Designing a minibinder against a protein adenylyltransferase

The target was a protein adenylyltransferase, an enzyme that attaches AMP to proteins, and the chain used may represent only one domain of it. The binder was a helical miniprotein of 82 residues. Structures and outcomes alike came from computation, so every effect on binding is a plausible estimate rather than a measurement.

Target sequence: MDAISTLKEHEKLIRQKFGVKRIGIFGSFARGEEREDSDLDVLVEFEEGQKTFDNYMDLKFYLEDLFGRDVDLVTEKALKRQLKDIIMKEVVYA

Starting binder sequence: RRRKVDAKDAIRFLKQNPDEPVANLKEIIHQVIEQVDDEEELKIVVEYILETYGDSKEWIKALRKVLGEMNPSLFAFFERLL

Here is the predicted structure of the unmutated complex.
Amino acid sequence: MDAISTLKEHEKLIRQKFGVKRIGIFGSFARGEEREDSDLDVLVEFEEGQKTFDNYMDLKFYLEDLFGRDVDLVTEKALKRQLKDIIMKEVVYA
Amino acid sequence: RRRKVDAKDAIRFLKQNPDEPVANLKEIIHQVIEQVDDEEELKIVVEYILETYGDSKEWIKALRKVLGEMNPSLFAFFERLL
Repeated sequence: MDAISTLKEHEKLIRQKFGVKRIGIFGSFARGEEREDSDLDVLVEFEEGQKTFDNYMDLKFYLEDLFGRDVDLVTEKALKRQLKDIIMKEVVYA
Repeated sequence: RRRKVDAKDAIRFLKQNPDEPVANLKEIIHQVIEQVDDEEELKIVVEYILETYGDSKEWIKALRKVLGEMNPSLFAFFERLL
């Protein structure tokens, strides 16, 4: 399964259903280093006013069903300043 | 079919919202308490809020109001600790 290709196929629905502005993959899946038990690291930016607990959890569950594994869903504002540059160079956006 | 939201999910979301506007606090707390419907898991979340935001009058006021409305027995339990 190519995680970014799958994410791109669902991007329009994700934007409409969960109020997502942009969404990407980082971490081991972006580097091609994932293991069988690796979580999928997803970076998300919500549209203004759309970062709600309902949207966050619904998106997380949707992605977990889509990819068949646990998803670590991270919002862009939650990135620590020291890690932001590293992750932003690595992230692959849909 | 609904997947069960646990305390780890709720806490992960709360950790990602350190600068949430005061106007949104009640709605955030309401949604968390609504989706974390296992009382043992909810106790963990409420304890996290008290430990992390216990010095914030806005967070504590919102927590008391929403918990008192949605889970009065758990509210009474935690009110003794506040």

The site on the target centered on a helix bearing the hydrophobic residues F53, Y56, M57 and F61, the acidic D54, D58 and D65, and the basic K60. Beside it lay a loop with G49, K51 and T52, a strand running from D72 to T75, and the helical residue A78. The binder met this surface with its N-terminal loop, its first two helices and the loop between them. Each candidate was made from the current lead, the best design up to that point, and compared with it.

1. The replacement Q35R changed a glutamine in the binder's second helix that rested against target F53 and hydrogen-bonded to D54. Following Q35R, the binder was predicted to bind the target more strongly. The arginine kept the contact with F53 and formed salt bridges to D54 and D58. Its long aliphatic stem and charged tip probably suited a spot where an aromatic ring adjoins acidic side chains. This candidate became the current lead.

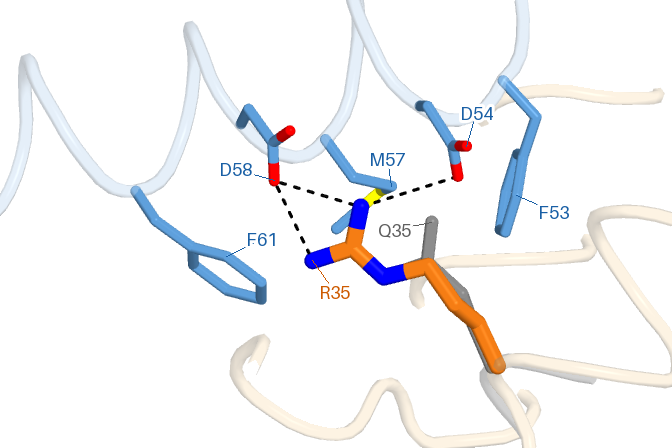
Q35R near target F53, D54 and D58, with the old side chain in gray, the new one in orange and target residues in blue. Dashes in these pictures mark polar contacts in a single prediction; the description keeps to bonds found in a majority of the models.

2. R2F/D9E altered binder R2, an N-terminal loop residue paired with target D54, and D9, a first-helix residue that lay against M57 and paired with K60. Per the model, the replacements probably left recognition of the target intact. E9 reproduced the contacts of the aspartate, whereas F2 only grazed D54, and the salt bridge from binder R12 to target D72 disappeared. The lost ion pairs may have been worth little, or their loss may have been offset. The lead was unchanged.

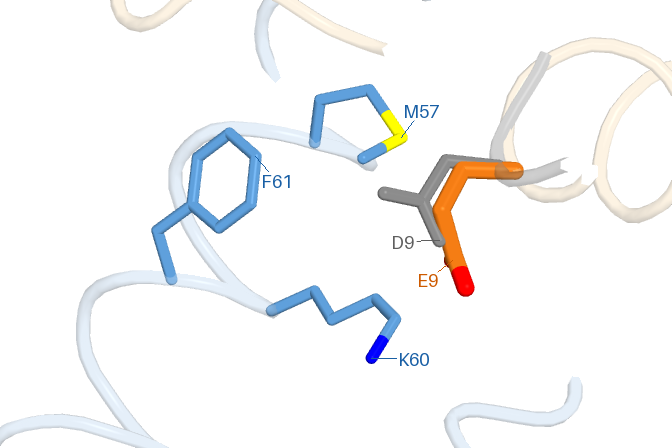
D9E beside target M57, K60 and F61.

3. R2K/F13M/N17R changed binder R2 again, along with F13, which nestled against target T52, F53 and Y56 from the first helix, and the loop residue N17, which hydrogen-bonded to K51. With these replacements, the binder likely ranked alongside the current lead in predicted binding. K2 preserved the salt bridge to D54, and R17 bonded to K51 through its own backbone. M13 lost T52 but still reached F53 and Y56, suggesting that a long, flexible hydrophobic side chain could stand in for the ring in this combination. None of the three was kept.

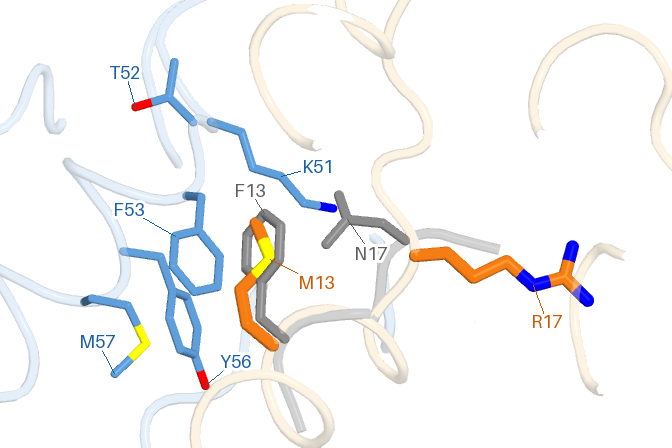
F13M and N17R with target K51, T52, F53 and Y56.

4. F13I, on its own, replaced the binder ring that lay against target T52, F53 and Y56. When placed in the current lead, it caused a large unfavorable shift in predicted binding. Isoleucine touched F53 and Y56 but not T52. Methionine had done the same, so the contacts alone did not explain the difference. Shape may have mattered, since isoleucine is shorter and branches next to the backbone, leaving it less able to fill the space of a ring. F13 stayed.

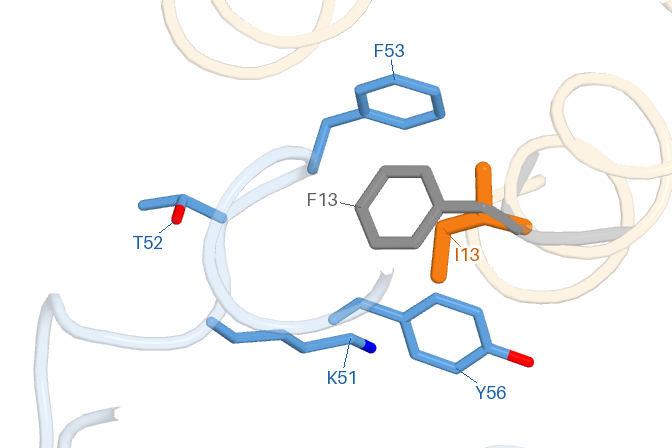
F13I among target K51, T52, F53 and Y56.

5. D9E/N17D/V32I involved binder D9, in contact with target M57 and K60; N17, hydrogen-bonded to K51; and V32, which leaned on F53 from the second helix. This variant showed better predicted binding. E9 and I32 kept their predecessors' partners, while D17 lay against K51 and formed a salt bridge with it. Binder F13 also reached K51, and Q16 settled against Y56 but lost a hydrogen bond to T75. An acid facing the target's lysine was a plausible source of the gain, although no replacement could be credited separately. All three entered the current lead.

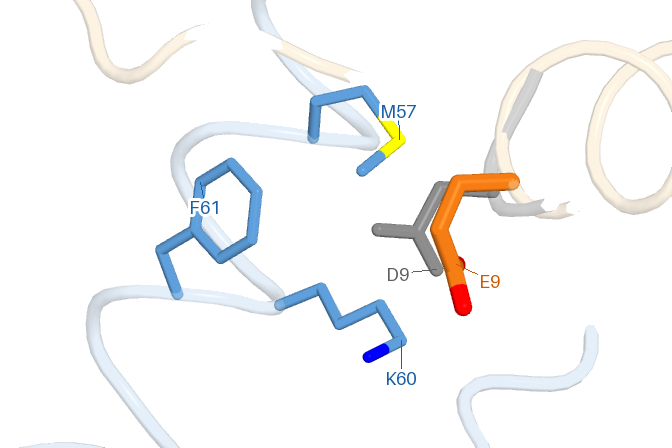
D9E next to target M57, K60 and F61.

6. A10F/Q31F put aromatic rings at two binder positions facing target F53. A10, in the first helix, touched that residue, while Q31, in the second, lay against F53 and D54 and hydrogen-bonded to their backbone and to the D54 side chain. Following these replacements, the binder was predicted to bind far more weakly. Both rings touched F53, but the hydrogen bonds from position 31 vanished, binder I32 lost F53, and E9 lost its salt bridge to K60. Crowding around F53 and the loss of polar anchoring could each have contributed. The candidate was discarded.

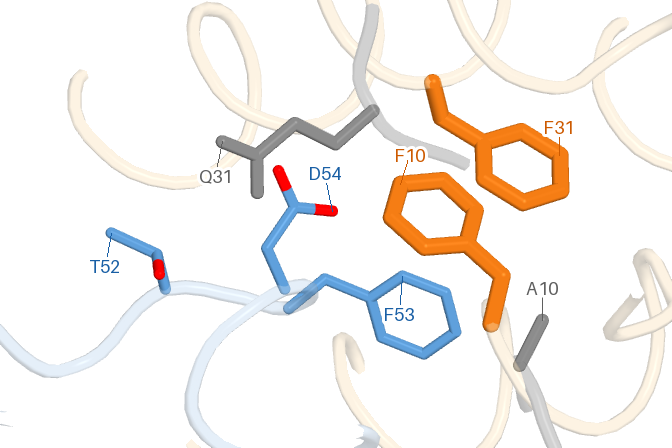
Q31F and A10F around target T52, F53 and D54.

7. R35V replaced the binder arginine that lay along target F53 and paired with D54 and D58. Per the model, it probably impaired recognition of the target severely. Valine still touched F53 but could engage neither aspartate, and the salt bridge between binder E9 and target K60 was also lost. Hydrophobic contact alone seemed insufficient here, in keeping with the earlier gain from glutamine to arginine. R35 was retained.

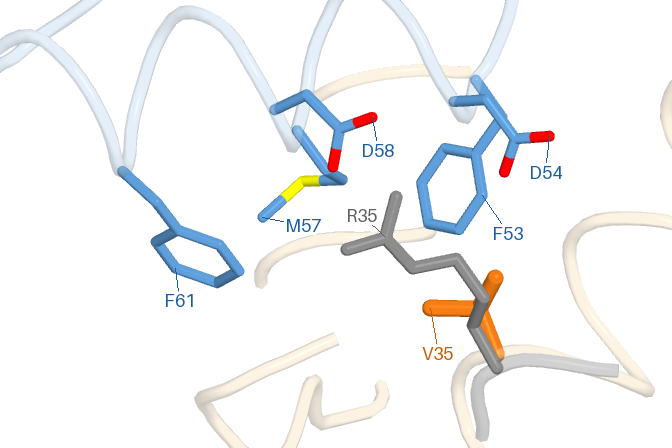
R35V facing target F53, D54 and D58.

8. A10E/R12Y/F13A changed three residues of the binder's first helix: A10, against target F53; R12, which only brushed Y56; and F13, against K51, T52, F53 and Y56. With these replacements, the binder likely ranked far below the current lead in predicted binding. The model could not place it on the target with confidence, so no new contacts could be read. Removing the large ring and putting a charge beside F53 were both plausible causes, but their effects could not be separated from that of R12Y. The lead stood.

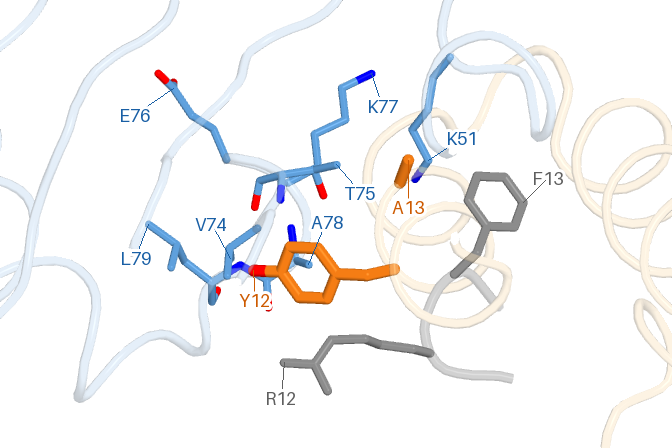
F13A and R12Y, with the variant laid onto the earlier design's pose near target K51 and V74 to L79.

9. E20D shortened a binder loop residue that formed a salt bridge with target K51. Placed in the current lead, it left predicted binding about where it was. D20 made no lasting contact with the target, so this bridge appeared dispensable, perhaps because binder D17 already supplied K51 with an acidic partner. The replacement was not adopted.

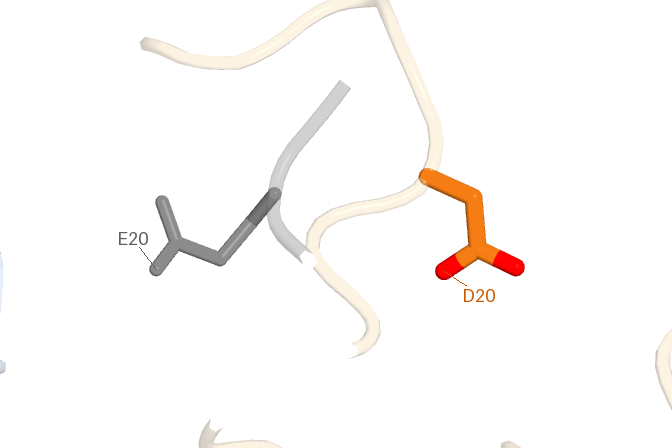
E20D, with the old binder laid onto the new pose and no target residue close enough to be drawn.

10. R2K/R12Y changed binder R2, which lay against target D54 and paired with D54 and D58, and R12, which skimmed Y56. The variant showed better predicted binding. K2 held on to D54 but not D58, and Y12 made a hydrogen bond to D72. Tyrosine may have helped by presenting a hydroxyl to the target's strand from a fairly rigid side chain, though neither replacement was tested alone. Both were carried into the current lead.

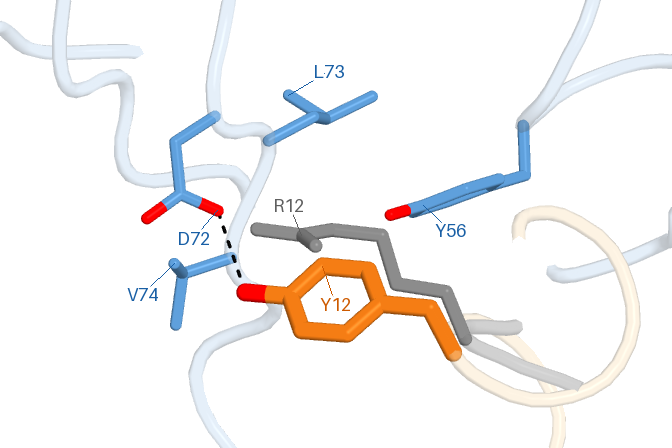
R12Y near target Y56, D72, L73 and V74.

11. K2Y/F13Q replaced the binder lysine paired with target D54 and the ring that contacted K51, T52, F53 and Y56. Following these replacements, predicted binding was much weaker. Y2 hardly reached D54. Q13 touched F53, Y56 and M57, but binder Q16 lost its hydrogen bonds to Y56 and the L73 backbone. Since an aromatic residue at position 2 had been tolerated in candidate 2, suspicion fell mainly on the polar amide in a hydrophobic patch, without proof. Neither replacement was kept.

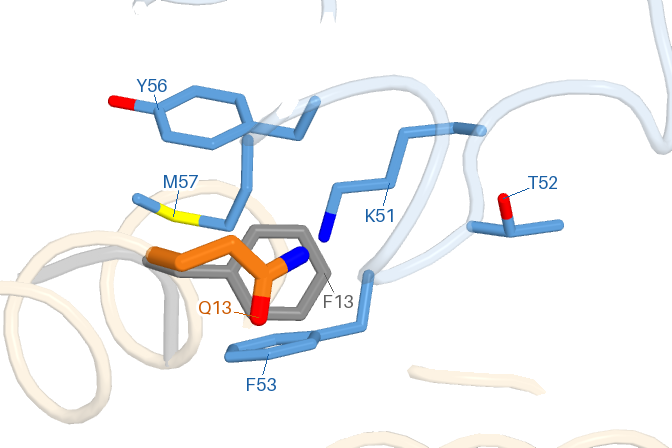
F13Q amid target T52, F53, Y56 and M57.

12. I60M changed a residue in the binder's fourth helix that had no persistent contact with the target. Per the model, it probably left recognition of the target intact. Methionine also stayed clear of the interface, and exchanging one hydrophobic side chain for another there presumably disturbed little. The lead kept I60.

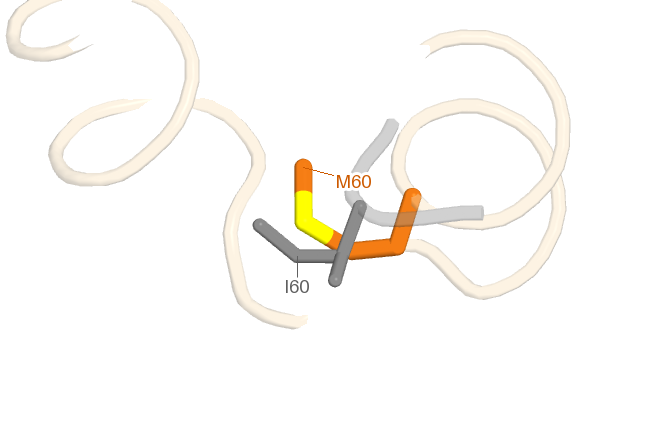
I60M, with no target residue near enough to be drawn.

13. Q16V/I28V changed binder Q16, in the first helix, which lay against target Y56 and A78 and hydrogen-bonded to Y56 and to the backbone of L73, T75 and A78. I28, in the second helix, only grazed K51 and F53. With these replacements, the binder likely ranked far below the current lead in predicted binding. V16 touched Y56, T75 and A78 but made no hydrogen bonds, V28 only grazed F53, and binder E9 lost its pairing with K60. Loss of the glutamine's polar network was the likelier cause, although the smaller residue at position 28 might also have loosened the binder. The lead was unchanged.

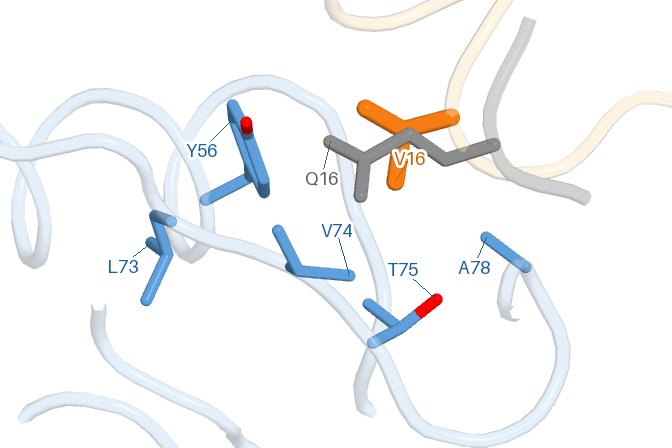
Q16V beside target Y56, L73, T75 and A78.

14. V5Q/Q16E altered binder V5, an N-terminal loop residue tucked against target F53, M57 and F61, and Q16, with its hydrogen bonds to Y56 and the target backbone. Placed in the current lead, the pair shifted predicted binding very unfavorably. Q5 left the hydrophobic patch, and E16 made only glancing contacts with K51, T75, K77 and A78. Binder K2 lost D54, and Y12 lost D72. Glutamate resembles glutamine in shape but lacks its hydrogen-bond-donating amide, so either that change or the loss of the hydrophobic valine could have unsettled the interface. Both were rejected.

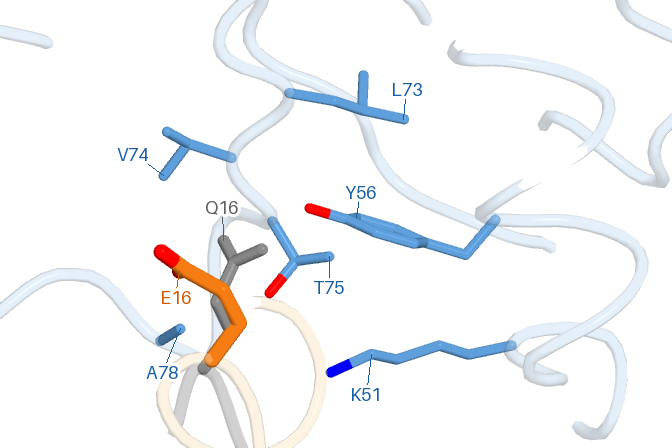
Q16E with target K51, Y56, L73, T75 and A78.

15. E20D/E40D shortened binder E20, paired with target K51, and E40, a third-helix residue away from the interface. The variant showed essentially unchanged predicted binding. Neither aspartate held a contact with the target, and a hydrogen bond from the backbone of binder Q16 to T75 was lost. As in candidate 9, the salt bridge from position 20 seemed to add little. The lead remained as it was.

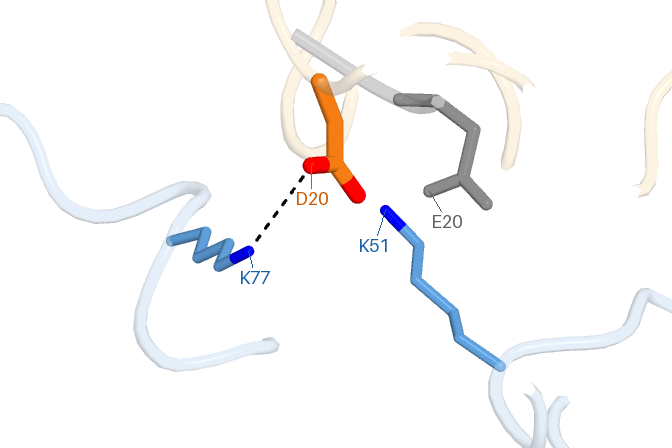
E20D near target K51 and K77.

16. R35Y exchanged the binder arginine that contacted target F53, D54 and D58 for a tyrosine. Following R35Y, the binder was predicted to bind more weakly. Y35 lay against F53, D54 and M57 and hydrogen-bonded to both aspartates, while binder K2, V5 and Q16 each lost some packing. The penalty was smaller than with valine, which suggested that neutral hydrogen bonds only partly made up for a positive charge at this acidic spot. R35 stayed.

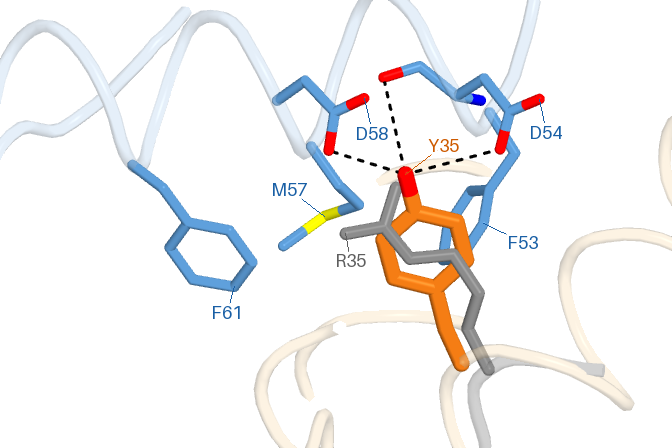
R35Y against target F53, D54, M57 and D58.

17. F13L/R35E replaced the binder ring beside target K51, T52, F53 and Y56, and the arginine paired with D54 and D58. Per the model, these replacements probably impaired recognition of the target severely. No reliable bound arrangement emerged. E35 would be expected to repel both aspartates, and leucine may have filled the space of the ring poorly, but the share of each was unknown. The candidate was set aside.

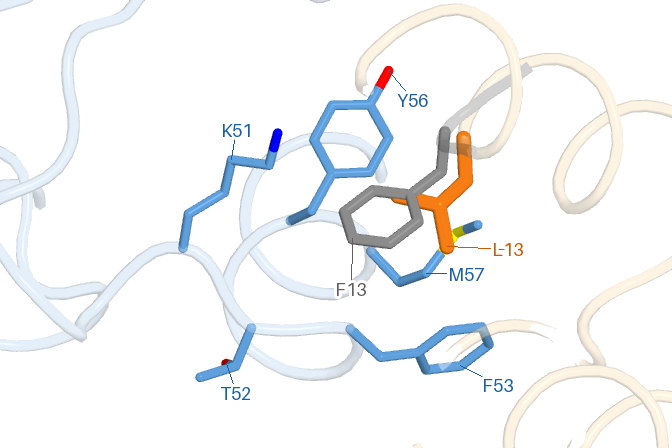
F13L with target K51, T52, F53 and Y56.

18. N24L/E79D changed binder N24, a second-helix residue that only brushed target G49, and E79, in the fifth helix and away from the target. With these replacements, the binder likely ranked above the current lead in predicted binding. L24 rested against G49, D79 stayed out of contact, and the backbone of binder Q16 lost its hydrogen bond to T75. Glycine leaves the target backbone exposed, and leucine may have covered it well, although an indirect effect of E79D could not be excluded. Both replacements were kept.

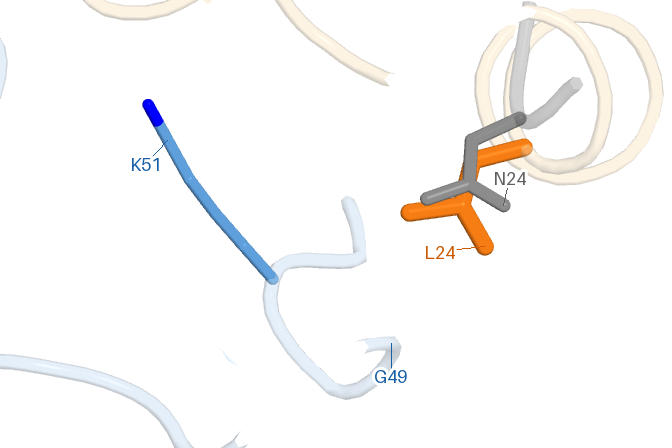
N24L near target G49 and K51.

Candidate 18 was the best design overall. It carried R2K/D9E/R12Y/N17D/N24L/V32I/Q35R/E79D, had a confidently modelled interface, and ranked far above the starting design in predicted binding.

Final binder sequence: RKRKVDAKEAIYFLKQDPDEPVALLKEIIHQIIERVDDEEELKIVVEYILETYGDSKEWIKALRKVLGEMNPSLFAFFDRLL

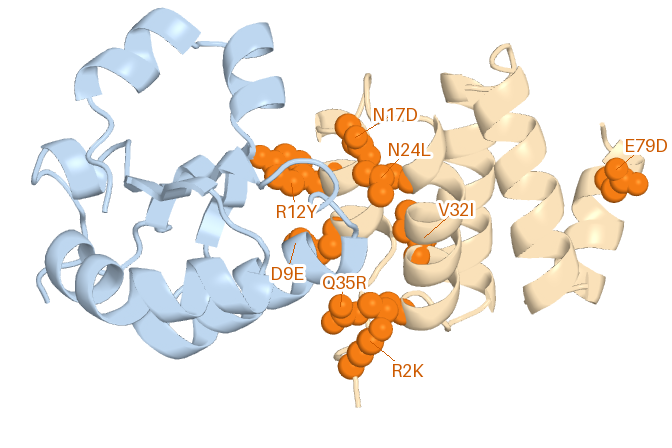
The whole final complex, with the target in pale blue, the binder in pale orange and the side chains that differ from the start as orange spheres.

The predictions favored a binder that covered the target's hydrophobic helix face and met the surrounding polar groups with complementary partners. Binder V5, A10, F13 and I32 surrounded target F53, with V5 extending to M57 and F61 and F13 to Y56. Position 13 did best with phenylalanine, although methionine was tolerated in one combination. Position 35 favored arginine, long enough to lie along F53 and charged to pair with D54 and D58. Glutamines at positions 16 and 31 supplied hydrogen bonds to the target backbone, and every candidate that replaced either fared much worse, though always with another replacement present.

At the rim, the favored combinations placed acids at binder positions 9 and 17 against target K60 and K51, lysine at 2 by D54, tyrosine at 12 by D72 and leucine at 24 over G49. Conservative changes at binder positions 20, 40 and 60 made little difference. The predictions argued against isoleucine at 13 and a short or uncharged residue at 35. Less directly, they also disfavored a small or polar residue at 13, an acid at 35, a polar residue at 5, and extra bulk or charge crowded against target F53.